Shaping a nanobody against a bacterial tyrosine phosphatase

The starting design is a nanobody modelled with all three CDR loops against its target, a protein-tyrosine-phosphatase from Gammaproteobacteria. Every structure and outcome here is computed, and none is measured.

Target sequence: MFNNILVVCIGNICRSPIGEEILKQALPAKNVTSAGLGALVDKPADENSVTVSANNNLDLTNHVARQITTKMIADNDLILVMEKGHIDAITKLAPAARGKTMLYGHWINKEIPDPYKQSLEAFEHVYGLIDKSAKEWIKRL

Starting nanobody, numbered sequentially rather than by an antibody scheme: QVQLQESGGGLVQPGGSLRLSCAASGTILRLFTFGWYRQAPGKERELVASITGYGDTKYAESVEGRFTISRDNVKNTLYLQMNSLKPEDTAMYYCRDAVTESWGQGTQVTVSS

In silico complex, binder last:
Amino acid sequence: MFNNILVVCIGNICRSPIGEEILKQALPAKNVTSAGLGALVDKPADENSVTVSANNNLDLTNHVARQITTKMIADNDLILVMEKGHIDAITKLAPAARGKTMLYGHWINKEIPDPYKQSLEAFEHVYGLIDKSAKEWIKRL
Amino acid sequence: QVQLQESGGGLVQPGGSLRLSCAASGTILRLFTFGWYRQAPGKERELVASITGYGDTKYAESVEGRFTISRDNVKNTLYLQMNSLKPEDTAMYYCRDAVTESWGQGTQVTVSS
Repeated sequence: MFNNILVVCIGNICRSPIGEEILKQALPAKNVTSAGLGALVDKPADENSVTVSANNNLDLTNHVARQITTKMIADNDLILVMEKGHIDAITKLAPAARGKTMLYGHWINKEIPDPYKQSLEAFEHVYGLIDKSAKEWIKRL
Repeated sequence: QVQLQESGGGLVQPGGSLRLSCAASGTILRLFTFGWYRQAPGKERELVASITGYGDTKYAESVEGRFTISRDNVKNTLYLQMNSLKPEDTAMYYCRDAVTESWGQGTQVTVSS
């Protein structure tokens, strides 16, 4: 069973904080965290991510961006990434993680695009994809 | 495995410039955070500059305005352009991959007084 779940995007400010919080609230018995491939360490979640999440009753205001490490990869049972290229990147550094690294959007057969520096509408779209994906994961986790 | 190879160090007069290079293999510069660190004899390693996956840069206060970190994602090579060098910049310079926490072997920079 998957108890420790790591949600990963590039910066750990736009996508993975949303993905983390949705799963954390729905699955309180799981240990859900997030990190970035090349994180803006110590930065809060993007203001648009905070705004779109607040409009959906999710509070991201306590988020602090973290850099992914090989220890984090090893310590988690399931690693959920946003894009297929992110699977390749993690597998290149940690080949043993291939069997536990999947797209966050796996069950809806979609990648979750990066809204970084785009409009609030782009963040709303991304939120919708993350939420839809999380609902499928919740059924299975 | 991640392999990091620094080059470009040397002896330079105060006010001079050097460009350090770090050739990386087994990793992807455009996605992960990388940095330059330095260590003078008898001192701890300190962060000089870092660059994130989105290309955001940070600098130590002592080098801001004089040093520039950059990368060439095609060559998978990290750079540190060092201008207006001072004797206190004398140190062994290392590149580092933040994900694997790997270090290079270092390249010596000596700024003669």

In CDR1, Ile28 rests on the target's helical Ala89 and Lys92, and Phe32 on Leu37, Ala89 and Leu93. Thr33 hydrogen bonds to the target's Gln67 and Ala39 backbone, while Leu31 and CDR2's Gly53 make backbone hydrogen bonds to its Gly38. Tyr54 nestles among target loops, and CDR3 runs along the target from Gln67 to Thr70.

Substitutions are always in the nanobody. Each variant is compared with the parent sequence, the best design up to that point.

Q: What happens with isoleucine in place of Ala98, in CDR3?

A: The modelled interaction gets weaker. Ala98 sits against the target's Gln67, and with isoleucine the nanobody cannot be placed reliably. A branched side chain may need more room than this spot offers.

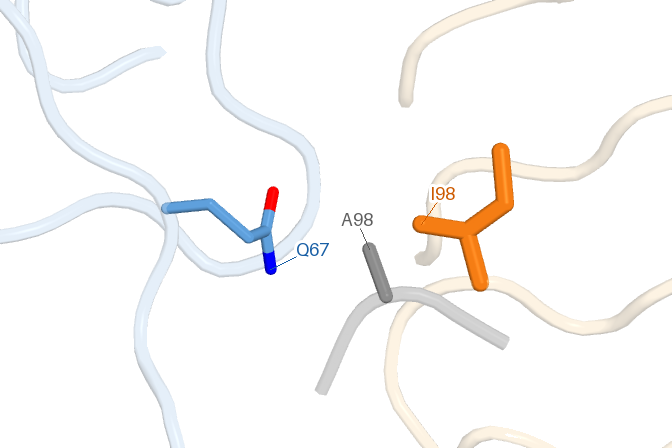
Isoleucine in place of Ala98 near the target's Gln67, with the old side chain gray, the new one orange and target residues blue. Throughout, dashed lines are the polar contacts of just the one model drawn; the text goes by what most predictions agree on, which may be fewer bonds.

Q: What about threonine in place of Asp97, next door?

A: The calculation strongly disfavors it. Asp97 only grazes the target's Leu93, yet the variant has no dependable binding position. So slight a contact does not explain the loss; the aspartate may help shape CDR3.

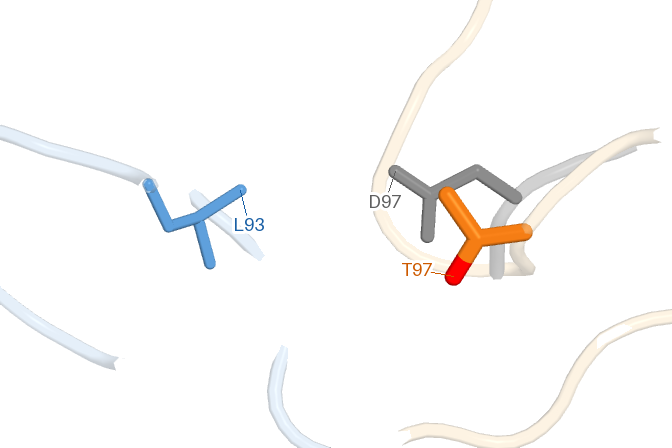
Threonine in place of Asp97, with the target's Leu93.

Q: How does isoleucine in place of Leu31 fare in CDR1?

A: It is disfavored by the calculation. Leu31 bonds to the target's Gly38 through its backbone, and the variant's placement is uncertain. Moving the side chain's branch closer to the backbone might disturb that bond in this parent sequence.

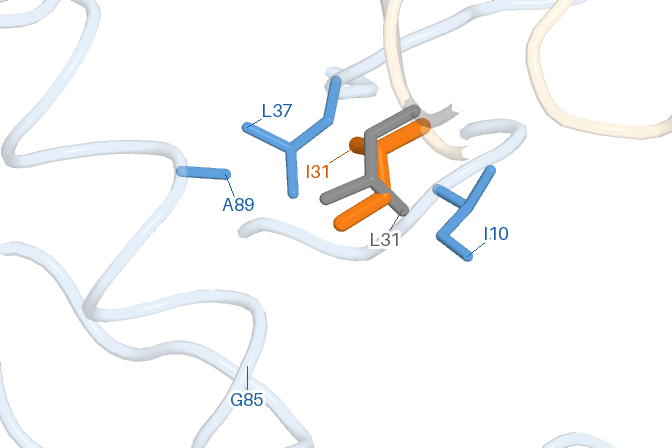
Isoleucine in place of Leu31, with the target's Ile10, Leu37 and Ala89.

Q: Suppose serine goes in place of Thr33 and tryptophan in place of Val99?

A: The modelled interaction gets much weaker. Thr33 hydrogen bonds to the target's Ala39 and Gln67, while Val99 fits against Ile68, Thr69 and Leu93 and bonds to the Thr70 backbone. No convincing complex emerges. Tryptophan could be too bulky, but the two substitutions cannot be judged separately.

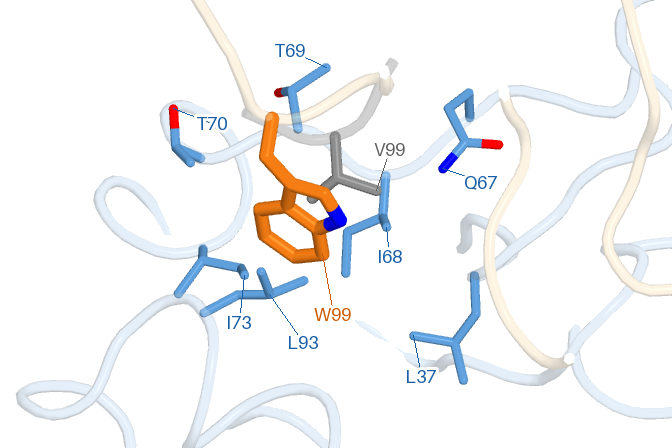
Tryptophan in place of Val99, with target residues including Ile68, Thr69, Thr70 and Leu93.

Q: Does phenylalanine in place of Leu29, in CDR1, matter?

A: Yes, the calculation disfavors it heavily. Leu29 has no consistent contact with the target, yet the variant finds no clear way to dock. The cause may lie within the nanobody, where leucine could support the loop.

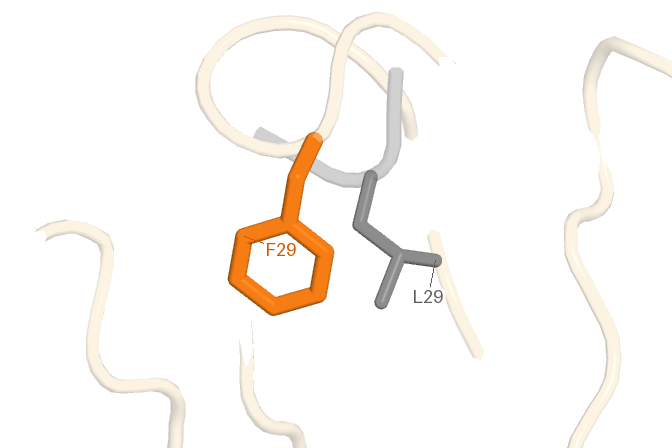
Phenylalanine in place of Leu29, with no target residue close enough to draw.

Q: What comes of asparagine in place of Thr52, in CDR2?

A: The modelled interaction gets stronger, and this variant becomes the parent sequence. Both residues merely brush the target's Gly38, Ala39 and Leu40, so the contacts do not account for the gain. Asparagine may suit the turn that presents Gly53 and Tyr54.

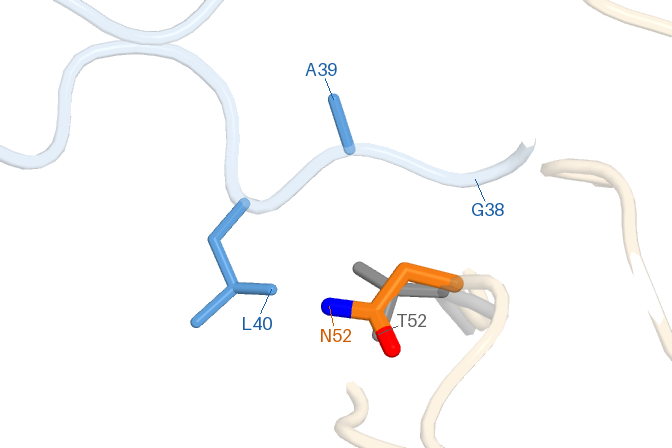
Asparagine in place of Thr52, with the target's Gly38, Ala39 and Leu40.

Q: How about glutamate in place of Thr33, in CDR1?

A: This is strongly disfavored by the calculation. In the parent sequence Thr33 hydrogen bonds to the target's Gln67; with glutamate, no trustworthy arrangement is found. A likely difficulty is burying a negative charge beside backbone carbonyls and uncharged side chains.

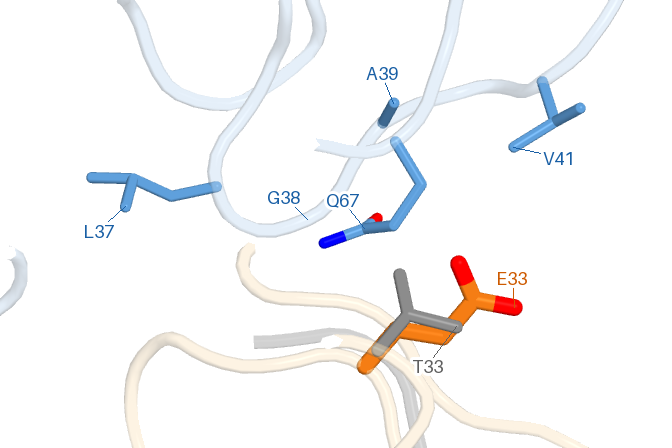
Glutamate in place of Thr33, with target residues including Gly38, Ala39 and Gln67.

Q: What if CDR1 takes aspartate in place of Gly26 and lysine in place of Phe32?

A: The modelled interaction weakens sharply. Gly26 just skims the target's Lys92 and Leu93, whereas Phe32 covers Leu37, Ala89 and Leu93. The variant cannot be positioned with confidence. Lysine seems a poor match for that hydrophobic patch, though losing the flexible glycine may also matter.

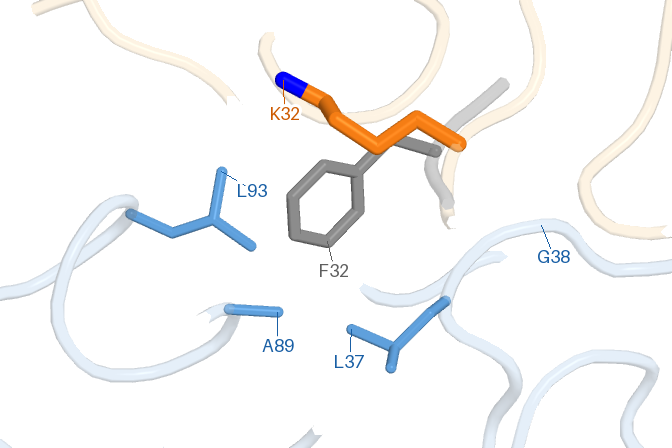
Lysine in place of Phe32, with the target's Leu37, Gly38, Ala89 and Leu93.

Q: What does asparagine in place of Val99 do to CDR3?

A: The calculation disfavors it by a wide margin. Valine lies against the target's Ile68, Thr69 and Leu93, and with asparagine the docking becomes unreliable. The two are similar in size, which suggests that this site wants a nonpolar surface, perhaps also steadying the backbone bond to Thr70.

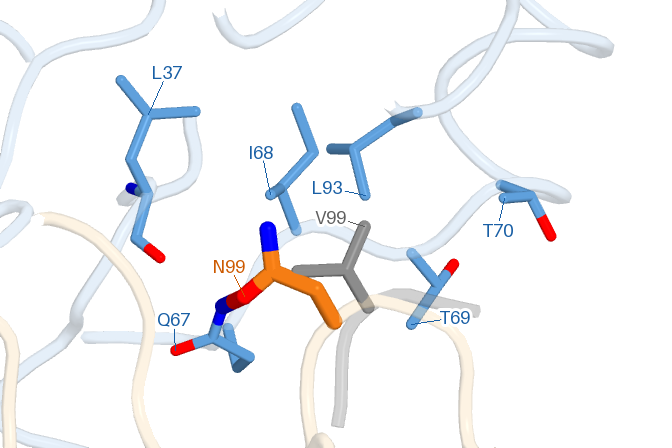
Asparagine in place of Val99, with target residues including Ile68, Thr69, Thr70 and Leu93.

Q: What follows from asparagine in place of Thr33 together with glutamate in place of Asp56?

A: The calculation favors the pair, and both pass into the parent sequence. Asn33 keeps the hydrogen bond to the target's Gln67, adds one to the Ala39 backbone, and presses against Gly38 and Gln67. In CDR2, Asp56 hardly reaches the target's Leu40 and Tyr116. Glu56, one carbon longer, leans on Tyr116, hydrogen bonds to it and forms a salt bridge with Lys117. Meanwhile Tyr54 loses touch with the target's Gly11. Either substitution, or both, could supply the gain.

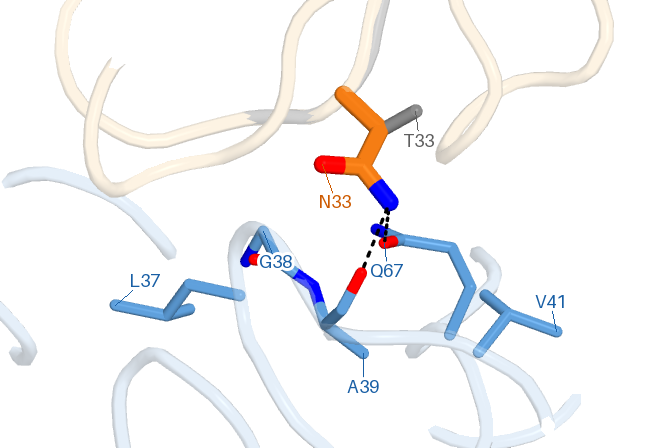
Asparagine in place of Thr33, with target residues including Gly38, Ala39 and Gln67.

Q: And threonine in place of Tyr54, in CDR2?

A: The modelled interaction becomes far weaker. Tyrosine spans the target's Ile10, Leu40, Asp114 and Tyr116, and hydrogen bonds to Asp114. The variant has no well-defined position on the target. Threonine retains a hydroxyl but presumably lacks the reach and broad face to bridge these loops.

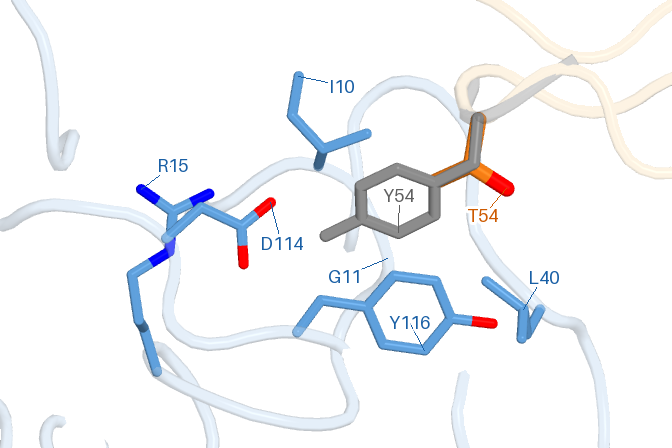
Threonine in place of Tyr54, with target residues including Ile10, Leu40, Asp114 and Tyr116.

Q: How does isoleucine in place of Leu31 behave in the present parent sequence?

A: The modelled interaction is about unchanged, and leucine stays. The backbone bond to the target's Gly38 gives way to side-chain packing on Leu37 and Ala89, apparently an even trade. The same substitution was disfavored earlier, so its effect seems to depend on the surrounding sequence.

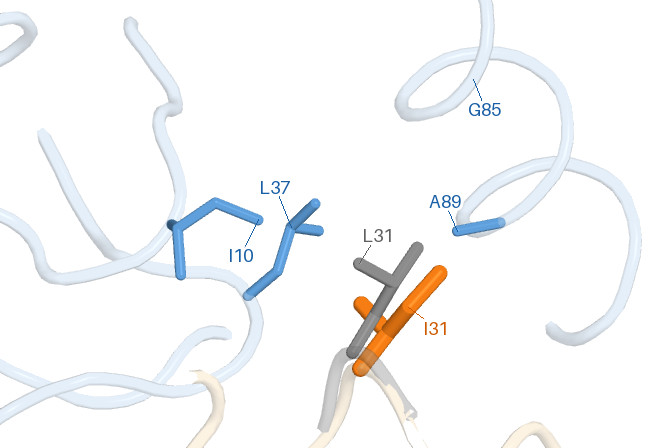
Isoleucine in place of Leu31, with the target's Ile10, Leu37, Gly85 and Ala89.

Q: What is the effect of leucine in place of Asn33?

A: The modelled interaction strengthens, and Leu33 is carried forward. Leucine gives up the hydrogen bonds to the target's Ala39 and Gln67 but still fits against Gly38 and Gln67, while the nanobody's Thr100 gains contact with the target's Leu93. Those bonds are evidently dispensable here. Leucine resembles asparagine in shape and may fill the space without the cost of pulling an amide out of water.

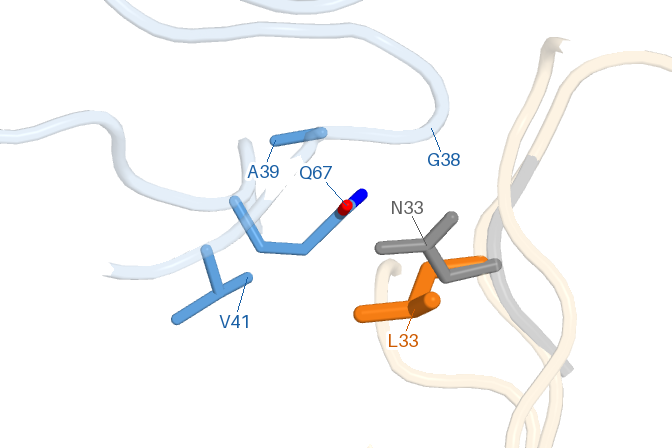
Leucine in place of Asn33, with the target's Gly38, Ala39, Val41 and Gln67.

Q: What if valine in place of Leu29 accompanies isoleucine in place of Leu31?

A: The combination is disfavored by the calculation. Neither residue at position 29 makes steady contact with the target. Ile31 exchanges the backbone bond to Gly38 for packing on the target's Ile10 and Leu37, and Thr100 slips off Leu93. The loop may have shifted, but this variant cannot say which substitution is responsible.

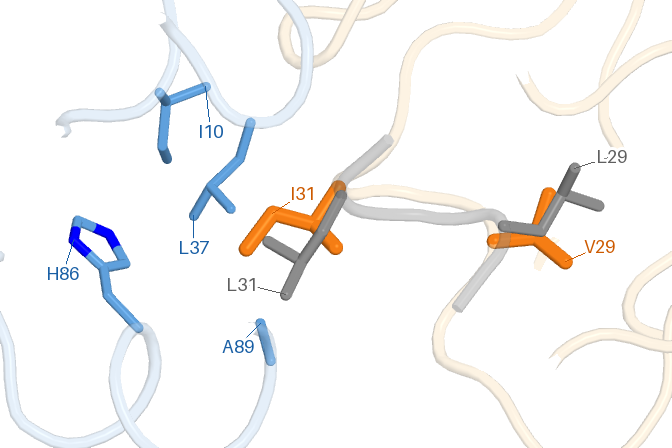
Valine in place of Leu29 and isoleucine in place of Leu31, with the target's Ile10, Leu37, His86 and Ala89.

Q: How does valine in place of Phe32 turn out?

A: The modelled interaction gets weaker. The ring rests on the target's Leu37, Ala89 and Leu93, whereas valine only grazes Leu37, Gly38 and Leu93. Thr100 also loses Leu93. Being hydrophobic appears insufficient without the size to cover this patch.

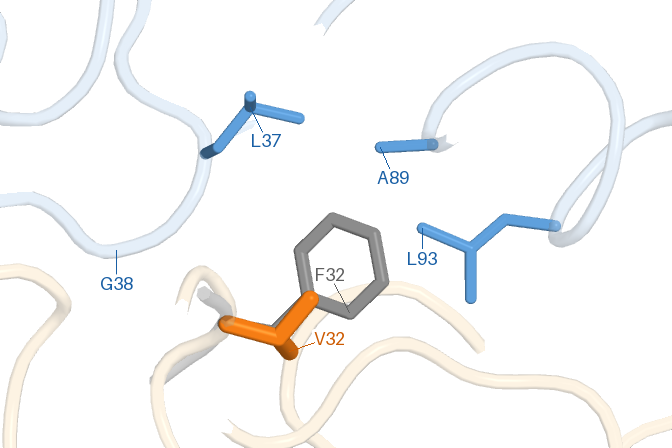
Valine in place of Phe32, with the target's Leu37, Gly38, Ala89 and Leu93.

Q: What about aspartate in place of Ile28, in CDR1?

A: The calculation has no real preference, so isoleucine remains. Ile28 lies against the target's Ala89 and Lys92; aspartate keeps only Ala89 and makes no salt bridge with the lysine. Thr100 parts from Leu93 here too, suggesting that neither lost contact is decisive.

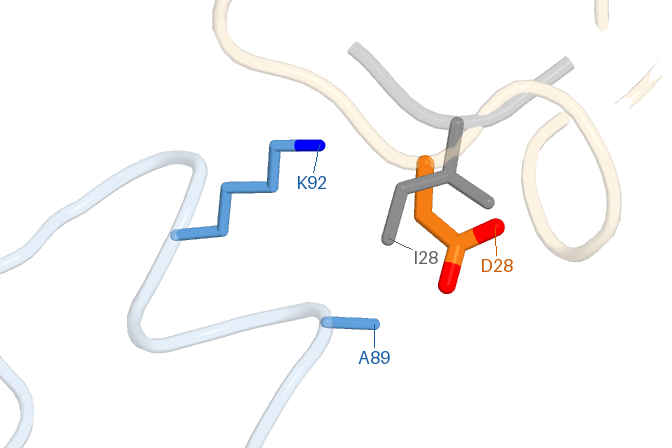
Aspartate in place of Ile28, with the target's Ala89 and Lys92.

Q: What happens with glycine in place of Arg30, also in CDR1?

A: The modelled interaction stays much the same, and the parent sequence keeps arginine. Neither residue engages the target steadily, which is consistent with a side chain facing solvent.

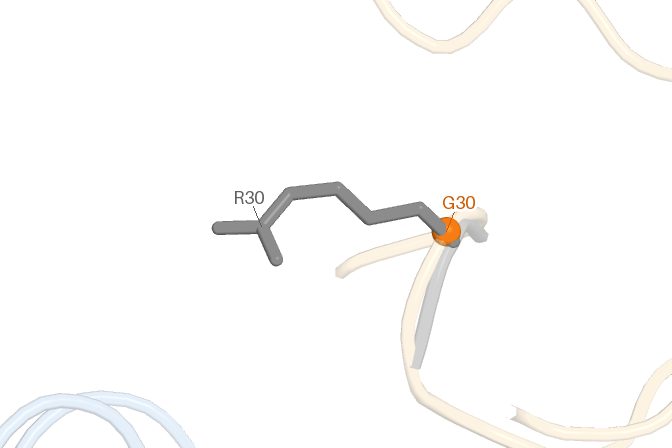
Glycine in place of Arg30, with no target residue close enough to draw.

Q: And valine in place of Leu29 on its own?

A: The calculation strongly disfavors it. Although Leu29 has no lasting target contact, the variant yields no reliable complex. With both a larger and a smaller replacement disfavored, leucine may be a close-fitting internal support for CDR1. The contacts do not explain why the loss is milder alongside Ile31.

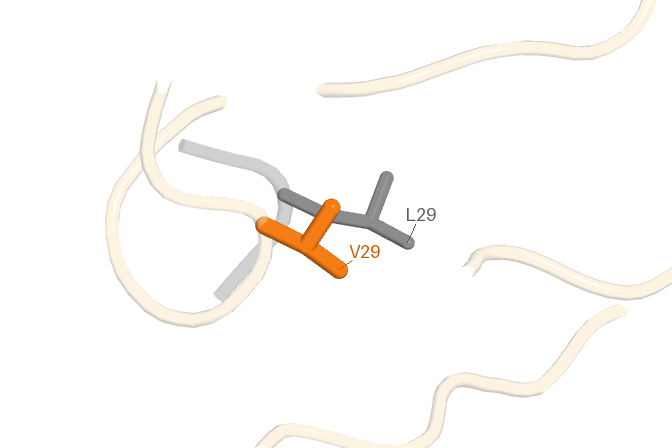
Valine in place of Leu29, with no target residue close enough to draw.

The best design overall carries Leu33, Asn52 and Glu56. Its modelled interaction is much stronger than that of the starting design, though the predicted interface is only moderately certain. In this model Asn52 rests on the target's Leu40, and Glu101 on its Thr69.

Final nanobody sequence: QVQLQESGGGLVQPGGSLRLSCAASGTILRLFLFGWYRQAPGKERELVASINGYGETKYAESVEGRFTISRDNVKNTLYLQMNSLKPEDTAMYYCRDAVTESWGQGTQVTVSS

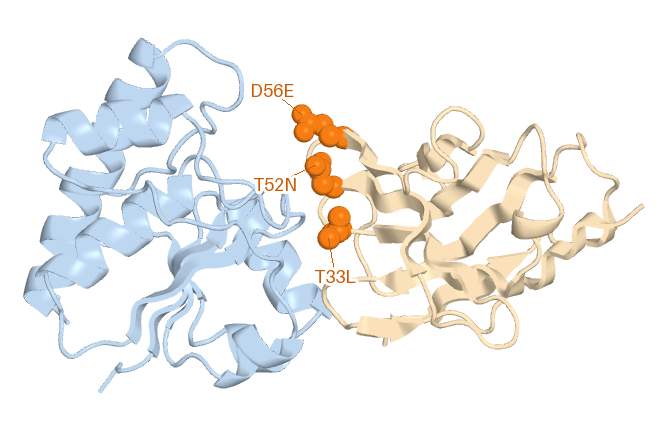
The whole final complex, with the target pale blue, the nanobody pale orange and side chains that differ from the start as orange spheres.

What, then, does this target want? The predictions favor a large hydrophobic side chain at nanobody position 32, over the target's Leu37, Ala89 and Leu93, and a compact nonpolar one at 99, against Ile68, Thr69 and Leu93. They favor tyrosine at 54, reaching Asp114 and Tyr116, an uncharged, leucine-sized residue at 33, and asparagine at 52. Glutamate at 56 suits the target's Tyr116 and Lys117, though its contribution is never isolated. Backbone bonds from Leu31 and Gly53 to Gly38, and from Val99 to Thr70, persist in the best design.

The predictions argue against shrinking Phe32 or Tyr54, putting a negative charge at 33, making 99 polar or adding bulk at 98. Positions 28 and 30 tolerate the substitutions tried, but the calculation favors keeping Leu29 and Asp97, even though they make little or no contact with the target.